# Side-chain replacements in a minibinder for a DUF503 protein

A lone arginine, carried on a β-strand, stands out at the site studied here on the DUF503 domain-containing protein from Myxococcota. Nearby, a largely hydrophobic surface spans strand and helix residues and is bordered by an aspartate. All structures and outcomes below come from computational prediction and may differ from what an experiment would show.

Target sequence: MIQRFCFVKLRDDEVATRGELAELLHAQLTSAGADAVIGLPADDSAARWDLSIVITAASLEAWNALAMLPAMTGVFDELAARSEVVKAWTFDAIR

Starting binder, 64 residues: GVEALIAELEELMESGNPDAYEKFLEILKKHGLSEKQIEEIVEYMNEYIFSPKLILEKVREVAQ

Here is the predicted structure of the unmutated complex.
């Protein structure tokens, strides 16, 4: 099982509506078949980012296959267009 | 050339093929990219999001 962590800094003109974007992202990712949890900054420790996205998949191979599907890549194109910075890391989940 | 590679990858990524990731790598190899060039593209994909526009831009950059 893997967890992929994605952190997003939105363009300045997108920040005010990030809650609406978070709900849209959750709906789109779920519809595409991803097991995703979307976060908004809860306190000052997260304040440099506007969104967090955590995706769980059965394996790295399953993630790579899912990530390349048009429903997923369409979501990622839209997110990239609204973002100043996006960074991602993928980990094996021990438990 | 490079434009033929980009066109083939673009068609693949729009296809909905469940094996698209594996075929993406096969197409890079078919067009003569080295193991190091392919690794660079894969690292970009792993550290960013899977945006076709950005991935294809990276492929074009690496394949020159």
């Amino acid at each position: 099982m893997i967890q992929r962590f994605c952190f997003v800094k939105l363009r300045d003109d997108e920040v005010a509506t990030r809650g609406e974007l978070a709900e849209l992202l959750h709906a789109q990712l779920t519809s595409a078949g991803a097991d995703a949890v979307i976060g908004l900054p809860a306190d000052d420790s997260a304040a440099r980012w506007d969104l967090s996205i955590v995706i769980t998949a059965a394996s790295l191979e399953a993630w790579n296959a899912l990530a390349m599907l048009p429903a997923m890549t369409g979501v990622f194109d839209e997110l990239a267009a609204r973002s100043e910075v996006v960074k991602a890391w993928t980990f094996d989940a021990i438990r | 050339g490079v434009e033929a590679l980009i066109a083939e990858l673009e068609e693949l990524m729009e296809s909905g093929n469940p094996d698209a990731y594996e075929k993406f790598l096969e197409i890079l190899k078919k067009h003569g990219l080295s193991e190091k060039q392919i690794e660079e593209i894969v690292e970009y994909m792993n550290e960013y999001i899977f945006s076709p526009k950005l991935i294809l831009e990276k492929v074009r950059e690496v394949a020159q």

The binder meets the target through its first two helices, the end of helix 3, the following loop and the start of helix 4. Each mutant is made from, and compared with, the working design, meaning the best one so far.

## 1. E47S

E47S, at the end of binder helix 3, is predicted to leave the stability of the complex essentially unchanged. Glutamate and serine both make a backbone-to-backbone hydrogen bond with target A88, which needs no particular side chain. The starting binder remains the working design.

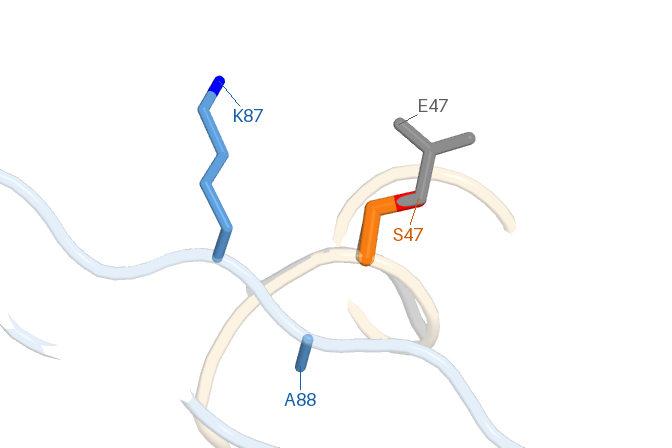
E47S beside target K87 and A88, with the old side chain gray, the new one orange and target residues blue, as in all close-ups. The close-ups each come from a single predicted structure, whose polar contacts are dashed; the text counts only contacts that most of the models share.

## 2. Y48T+K53V

Y48T+K53V, in the binder's loop and helix 4, is expected to be a much stronger binder and becomes the working design. T48 keeps the backbone hydrogen bond to target R4 but gives up tyrosine's packing on V86. Whereas K53 only grazes target D77, V53 packs against it and hydrogen-bonds to it through the backbone. Binder F50 loses contact with target W63. Smaller side chains may let the backbone settle closer, though neither replacement can be credited alone.

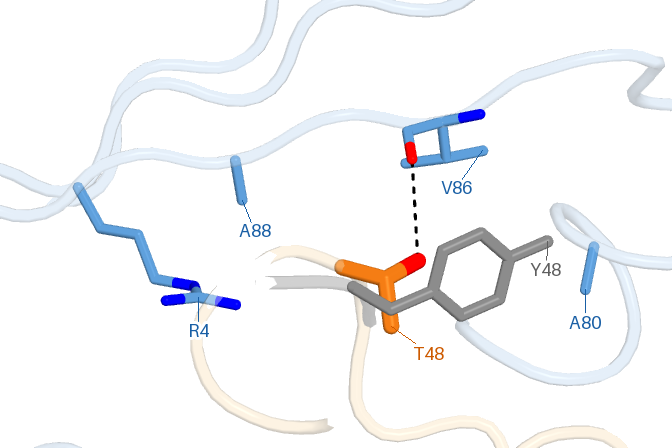
Y48T with target R4, A80, V86 and A88.

## 3. E47Q+F50L

E47Q+F50L is predicted to destabilize the complex and is discarded. Q47 preserves the backbone bond to target A88. In the loop, L50 retains phenylalanine's packing on target A67 and F76 but no longer reaches M68. That loss is a plausible cause, although the two effects are not separated.

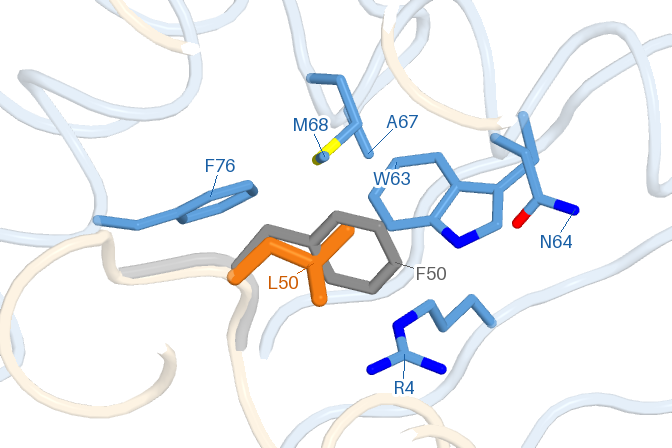
F50L with target R4, W63, N64, A67, M68 and F76.

## 4. F50V

With F50V alone, the mutant is expected to be a far weaker binder. Valine also touches target A67 and F76 while missing M68, suggesting that a short, branched side chain cannot cover this hydrophobic patch as a ring does. F50 stays.

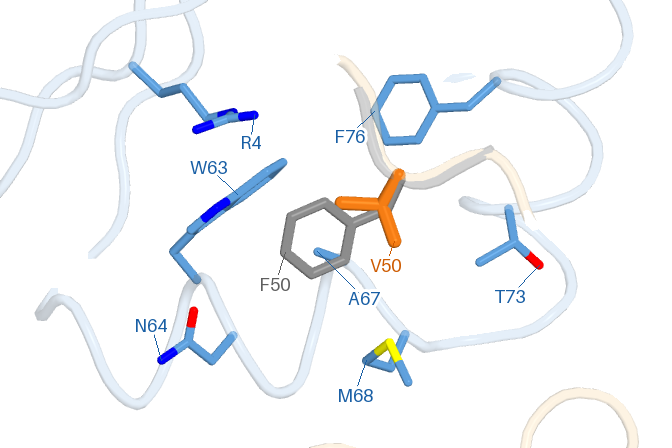
F50V with target R4, W63, N64, A67, M68, T73 and F76.

## 5. V53E

V53E is predicted to destabilize the complex greatly, so valine is kept. The backbone bond to target D77 survives, but valine's packing gives way to a carboxylate close to the aspartate's own. Repulsion probably outweighs the contact that binder F50 regains with target W63.

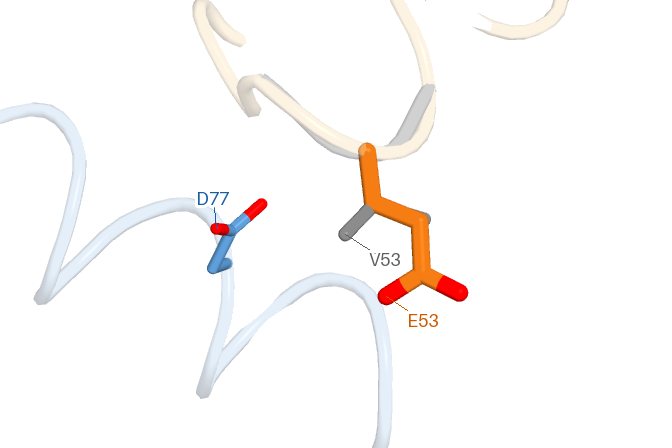
V53E beside target D77.

## 6. F50I

F50I is expected to give a much weaker binder and is rejected. Of phenylalanine's partners on the target, A67, M68 and F76, isoleucine keeps only A67. Binder A20 now packs on M68, apparently without compensating. Hydrophobicity alone seems insufficient at position 50.

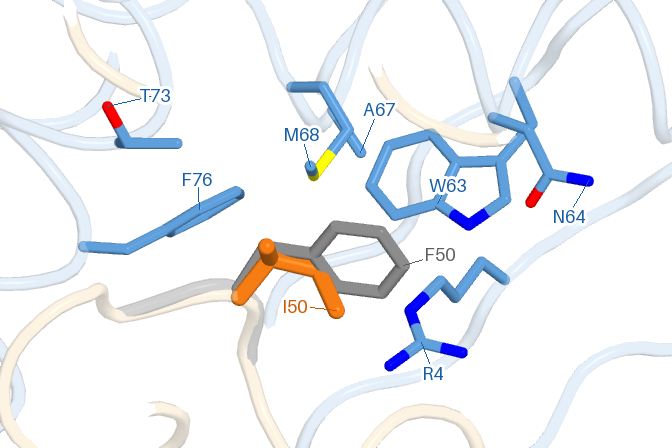
F50I with target R4, W63, N64, A67, M68, T73 and F76.

## 7. E47S

E47S, now made alongside T48 and V53, is predicted to stabilize the complex and joins the working design. The backbone bond to target A88 is the same before and after, so the contacts do not explain the gain. A replacement that is neutral in one background may evidently help in another.

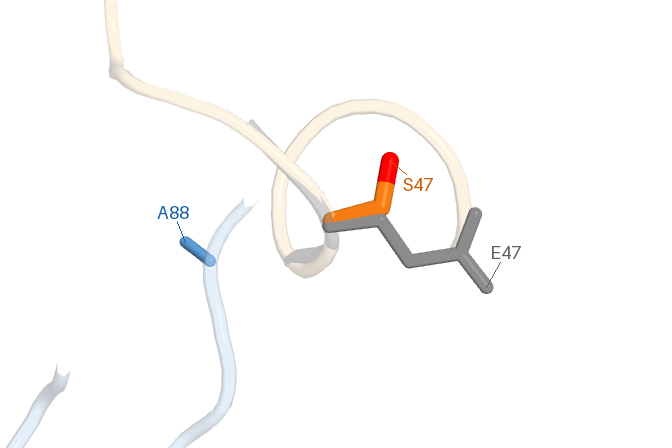
E47S beside target A88.

## 8. Y21D+S51D

Y21D+S51D is expected to be a far weaker binder and is dropped. In the working design, Y21 of helix 2 packs on target N64 and M68, while loop residue S51 lies against F76 and D77 and hydrogen-bonds to the latter. The mutant cannot be placed reliably on the target. Losing the ring, bringing an acid next to D77, or both could be responsible.

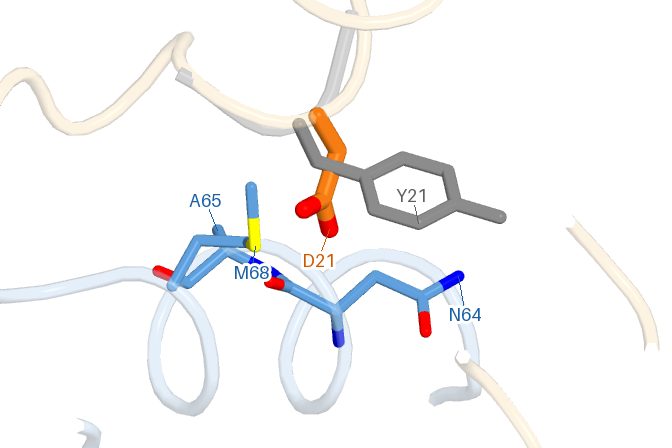
Y21D near target N64, A65 and M68, with the mutant laid onto the earlier design's pose.

## 9. T48D

A large destabilization is predicted for T48D, and threonine stays. T48 hydrogen-bonds to the backbone of target V86 and, through its own backbone, to R4. With aspartate the binding arrangement is uncertain. Its carboxylate cannot donate a hydrogen bond as a hydroxyl does, which may matter beside this strand.

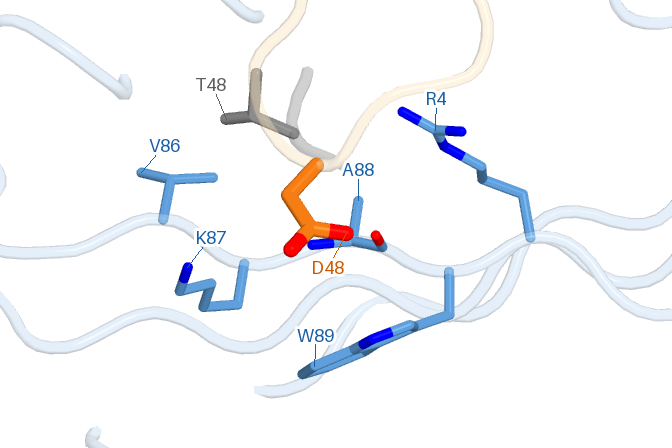
T48D with target R4, V86, K87, A88 and W89.

## 10. S51N+P52A

S51N+P52A is expected to be a much weaker binder and is not retained. It removes both the serine that hydrogen-bonds to target D77 and the proline that packs on T73 and D77 at the start of binder helix 4. No dependable model of the complex emerges, and either replacement could be the cause.

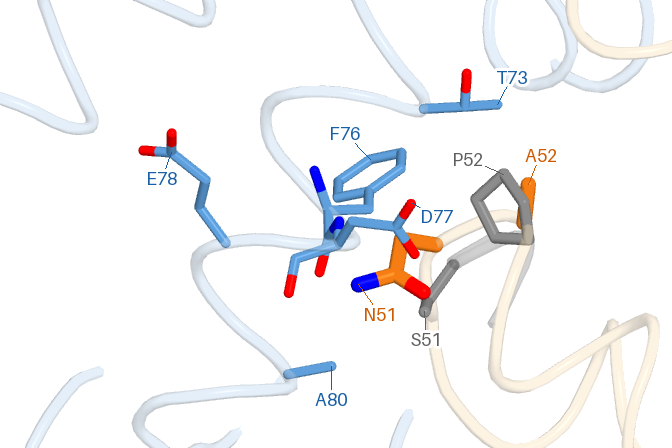
S51N+P52A near target T73, F76, D77, E78 and A80, with the mutant superposed on the earlier design's pose.

## 11. A20R

A20R, in binder helix 2, is predicted to destabilize the complex severely, so alanine remains. Alanine only brushes target M68, whereas arginine hydrogen-bonds to its backbone and packs on M68, L69 and P70. The added contacts do not account for the outcome; burying a bulky, charged group here may cost more than they return.

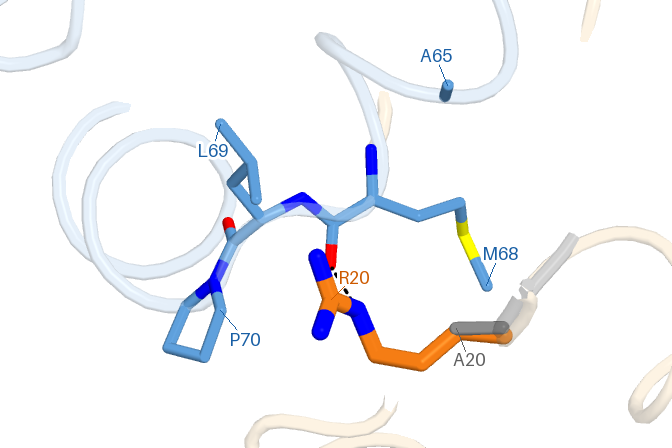
A20R with target A65, M68, L69 and P70.

## 12. P52K

P52K is expected to be a stronger binder and becomes the working design. Proline's packing on target T73 and D77 is exchanged for a backbone hydrogen bond to D77. Unlike proline, lysine has an amide NH to donate, and its positive charge may also suit the aspartate, although no salt bridge is seen. The gain comes despite binder F50 losing its packing on target F76, and S51 its packing on D77.

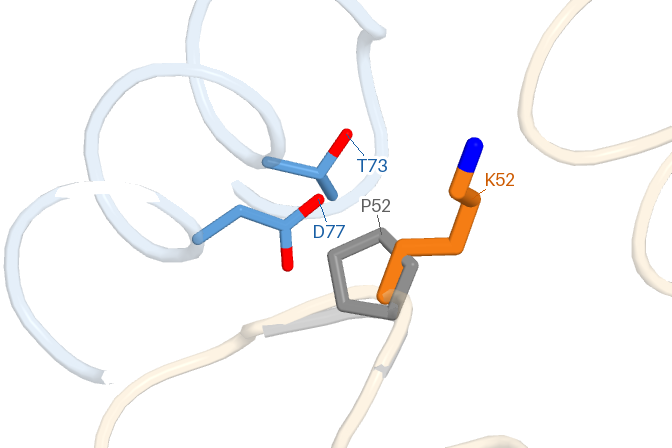
P52K beside target T73 and D77.

## 13. K52I

K52I is predicted to destabilize the complex strongly and is set aside. Isoleucine keeps the backbone bond to target D77 and adds packing on T73, while binder S51 packs on D77 again. An available NH is therefore not enough, and lysine's charge or flexibility probably contributes.

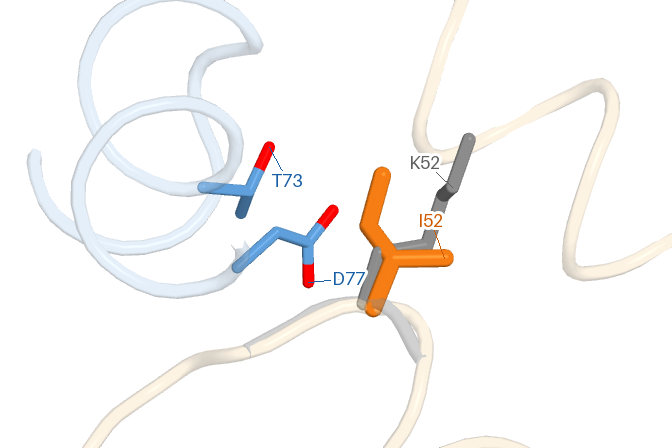
K52I beside target T73 and D77.

## 14. T48E

The T48E mutant is expected to be a weaker binder, and T48 is retained. Glutamate keeps the backbone bond to target R4 and forms a salt bridge with K87, but loses the hydrogen bond to the V86 backbone. Binder F50 also regains target W63 and F76. Together with T48D, this suggests that a small hydroxyl suits the position better than an acid.

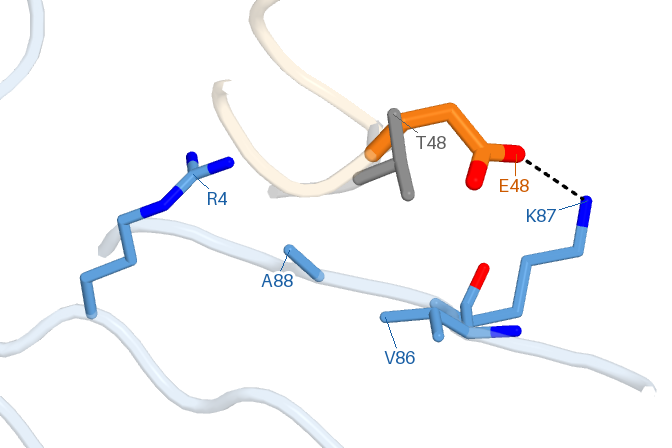
T48E with target R4, V86, K87 and A88.

## 15. K52Y

K52Y is predicted to destabilize the complex, so lysine stays. Both residues make the backbone bond to target D77, leaving no change in contacts to explain the result. As with isoleucine, the missing positive charge is one possibility.

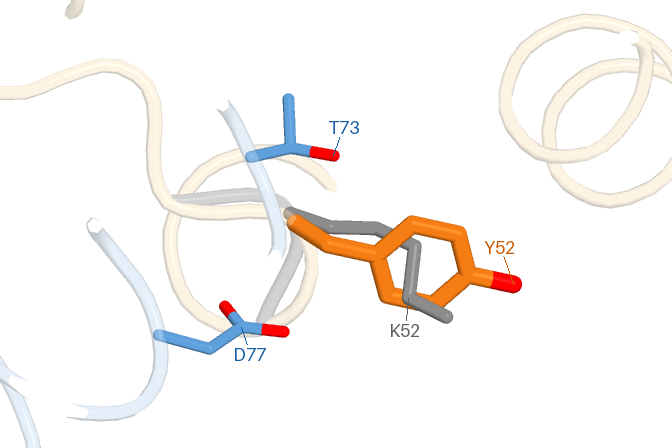
K52Y beside target T73 and D77.

## 16. N17S

No appreciable change in stability is predicted for N17S, and it is not adopted. In the loop between binder helices 1 and 2, asparagine and serine alike make only marginal contact with target L69, consistent with a peripheral position.

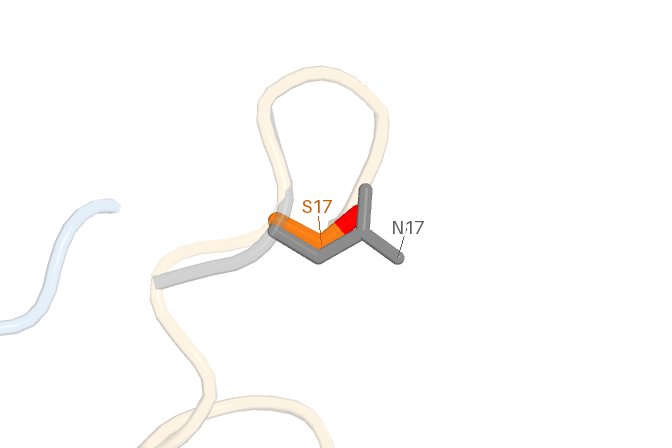
N17S, with no target residue close enough to be drawn.

## 17. F50W

F50W is expected to bind about as well as the working design, which keeps phenylalanine. Tryptophan preserves the packing on target A67 and M68 and adds N64. Its contrast with the aliphatic replacements suggests that an aromatic ring reaching M68 matters more than extra size.

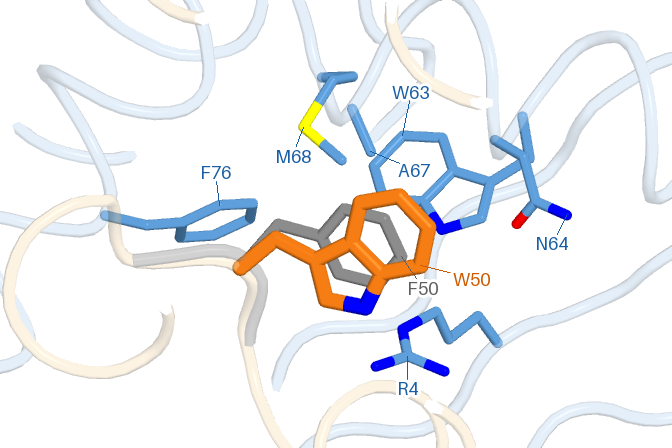
F50W with target R4, W63, N64, A67, M68 and F76.

## 18. S51N

On its own, S51N is predicted to destabilize the complex greatly and is rejected. Asparagine packs on target F76, D77 and A80 but loses serine's hydrogen bond to D77, and binder L54 loses contact with A80. Serine probably caps helix 4 while engaging the aspartate, in a space too tight for a larger residue.

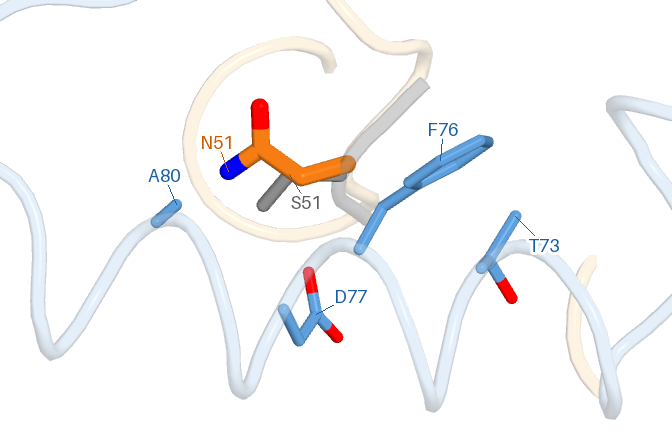
S51N with target T73, F76, D77 and A80.

## 19. S51F

S51F is expected to be a far weaker binder, and serine is kept. Phenylalanine has no hydroxyl for target D77 and is much bulkier than the serine lying against F76. The mutant's position on the target is unresolved, so crowding remains an inference.

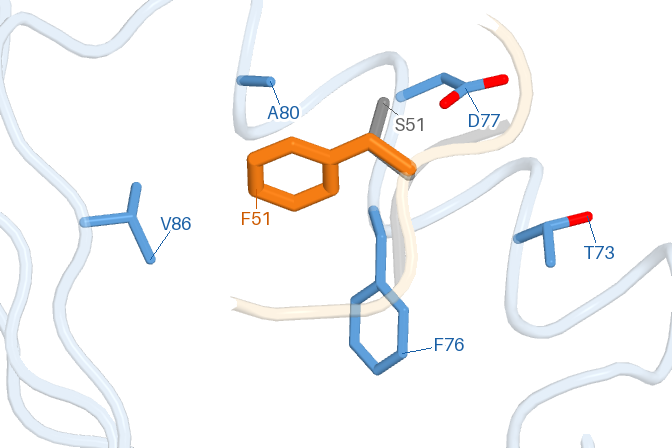
S51F near target T73, F76, D77, A80 and V86.

## The final design

The best design overall is that of mutant 12, carrying E47S+Y48T+P52K+K53V. It is expected to be a much stronger binder than the starting sequence, and its interface is modelled with confidence.

Final sequence: GVEALIAELEELMESGNPDAYEKFLEILKKHGLSEKQIEEIVEYMNSTIFSKVLILEKVREVAQ

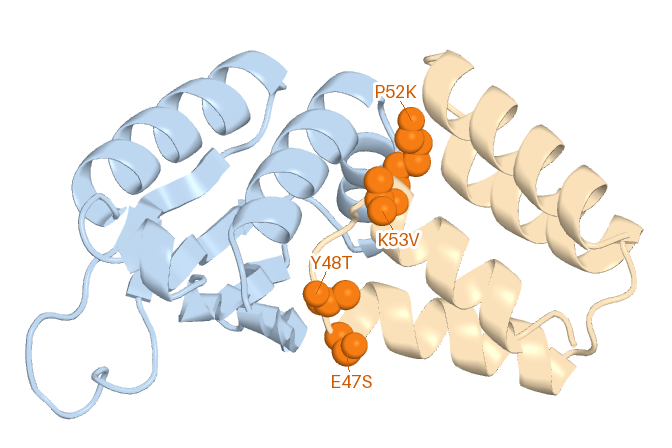
The final complex, with the target pale blue, the binder pale orange and side chains that differ from the start as orange spheres.

## What the target wants from a binder

Along the target's strands, the predictions favor backbone hydrogen bonding: binder M45, N46 and T48 engage R4, and S47 pairs with A88. Serine suits position 47 in the final background, and threonine at 48 adds a bond to the V86 backbone.

On the hydrophobic surface, they favor an aromatic residue at binder position 50, either phenylalanine or tryptophan, against target A67 and M68. Binder M13, Y21 and F24 also pack on M68, I49 covers target F76, L79, A80 and V86, and L54 rests on A80, though none of these five binder residues is replaced alone.

Around target D77, the preferred arrangement is serine at binder position 51, lysine at 52 and valine at 53, with hydrogen bonds from the serine and from the backbone of the other two.

The predictions disfavor acids at binder positions 48 and 53, aliphatic residues at 50, anything larger than serine at 51, isoleucine or tyrosine at 52, and arginine at 20. Added contacts alone are a poor guide, since several mutants gain them yet are expected to be weaker binders.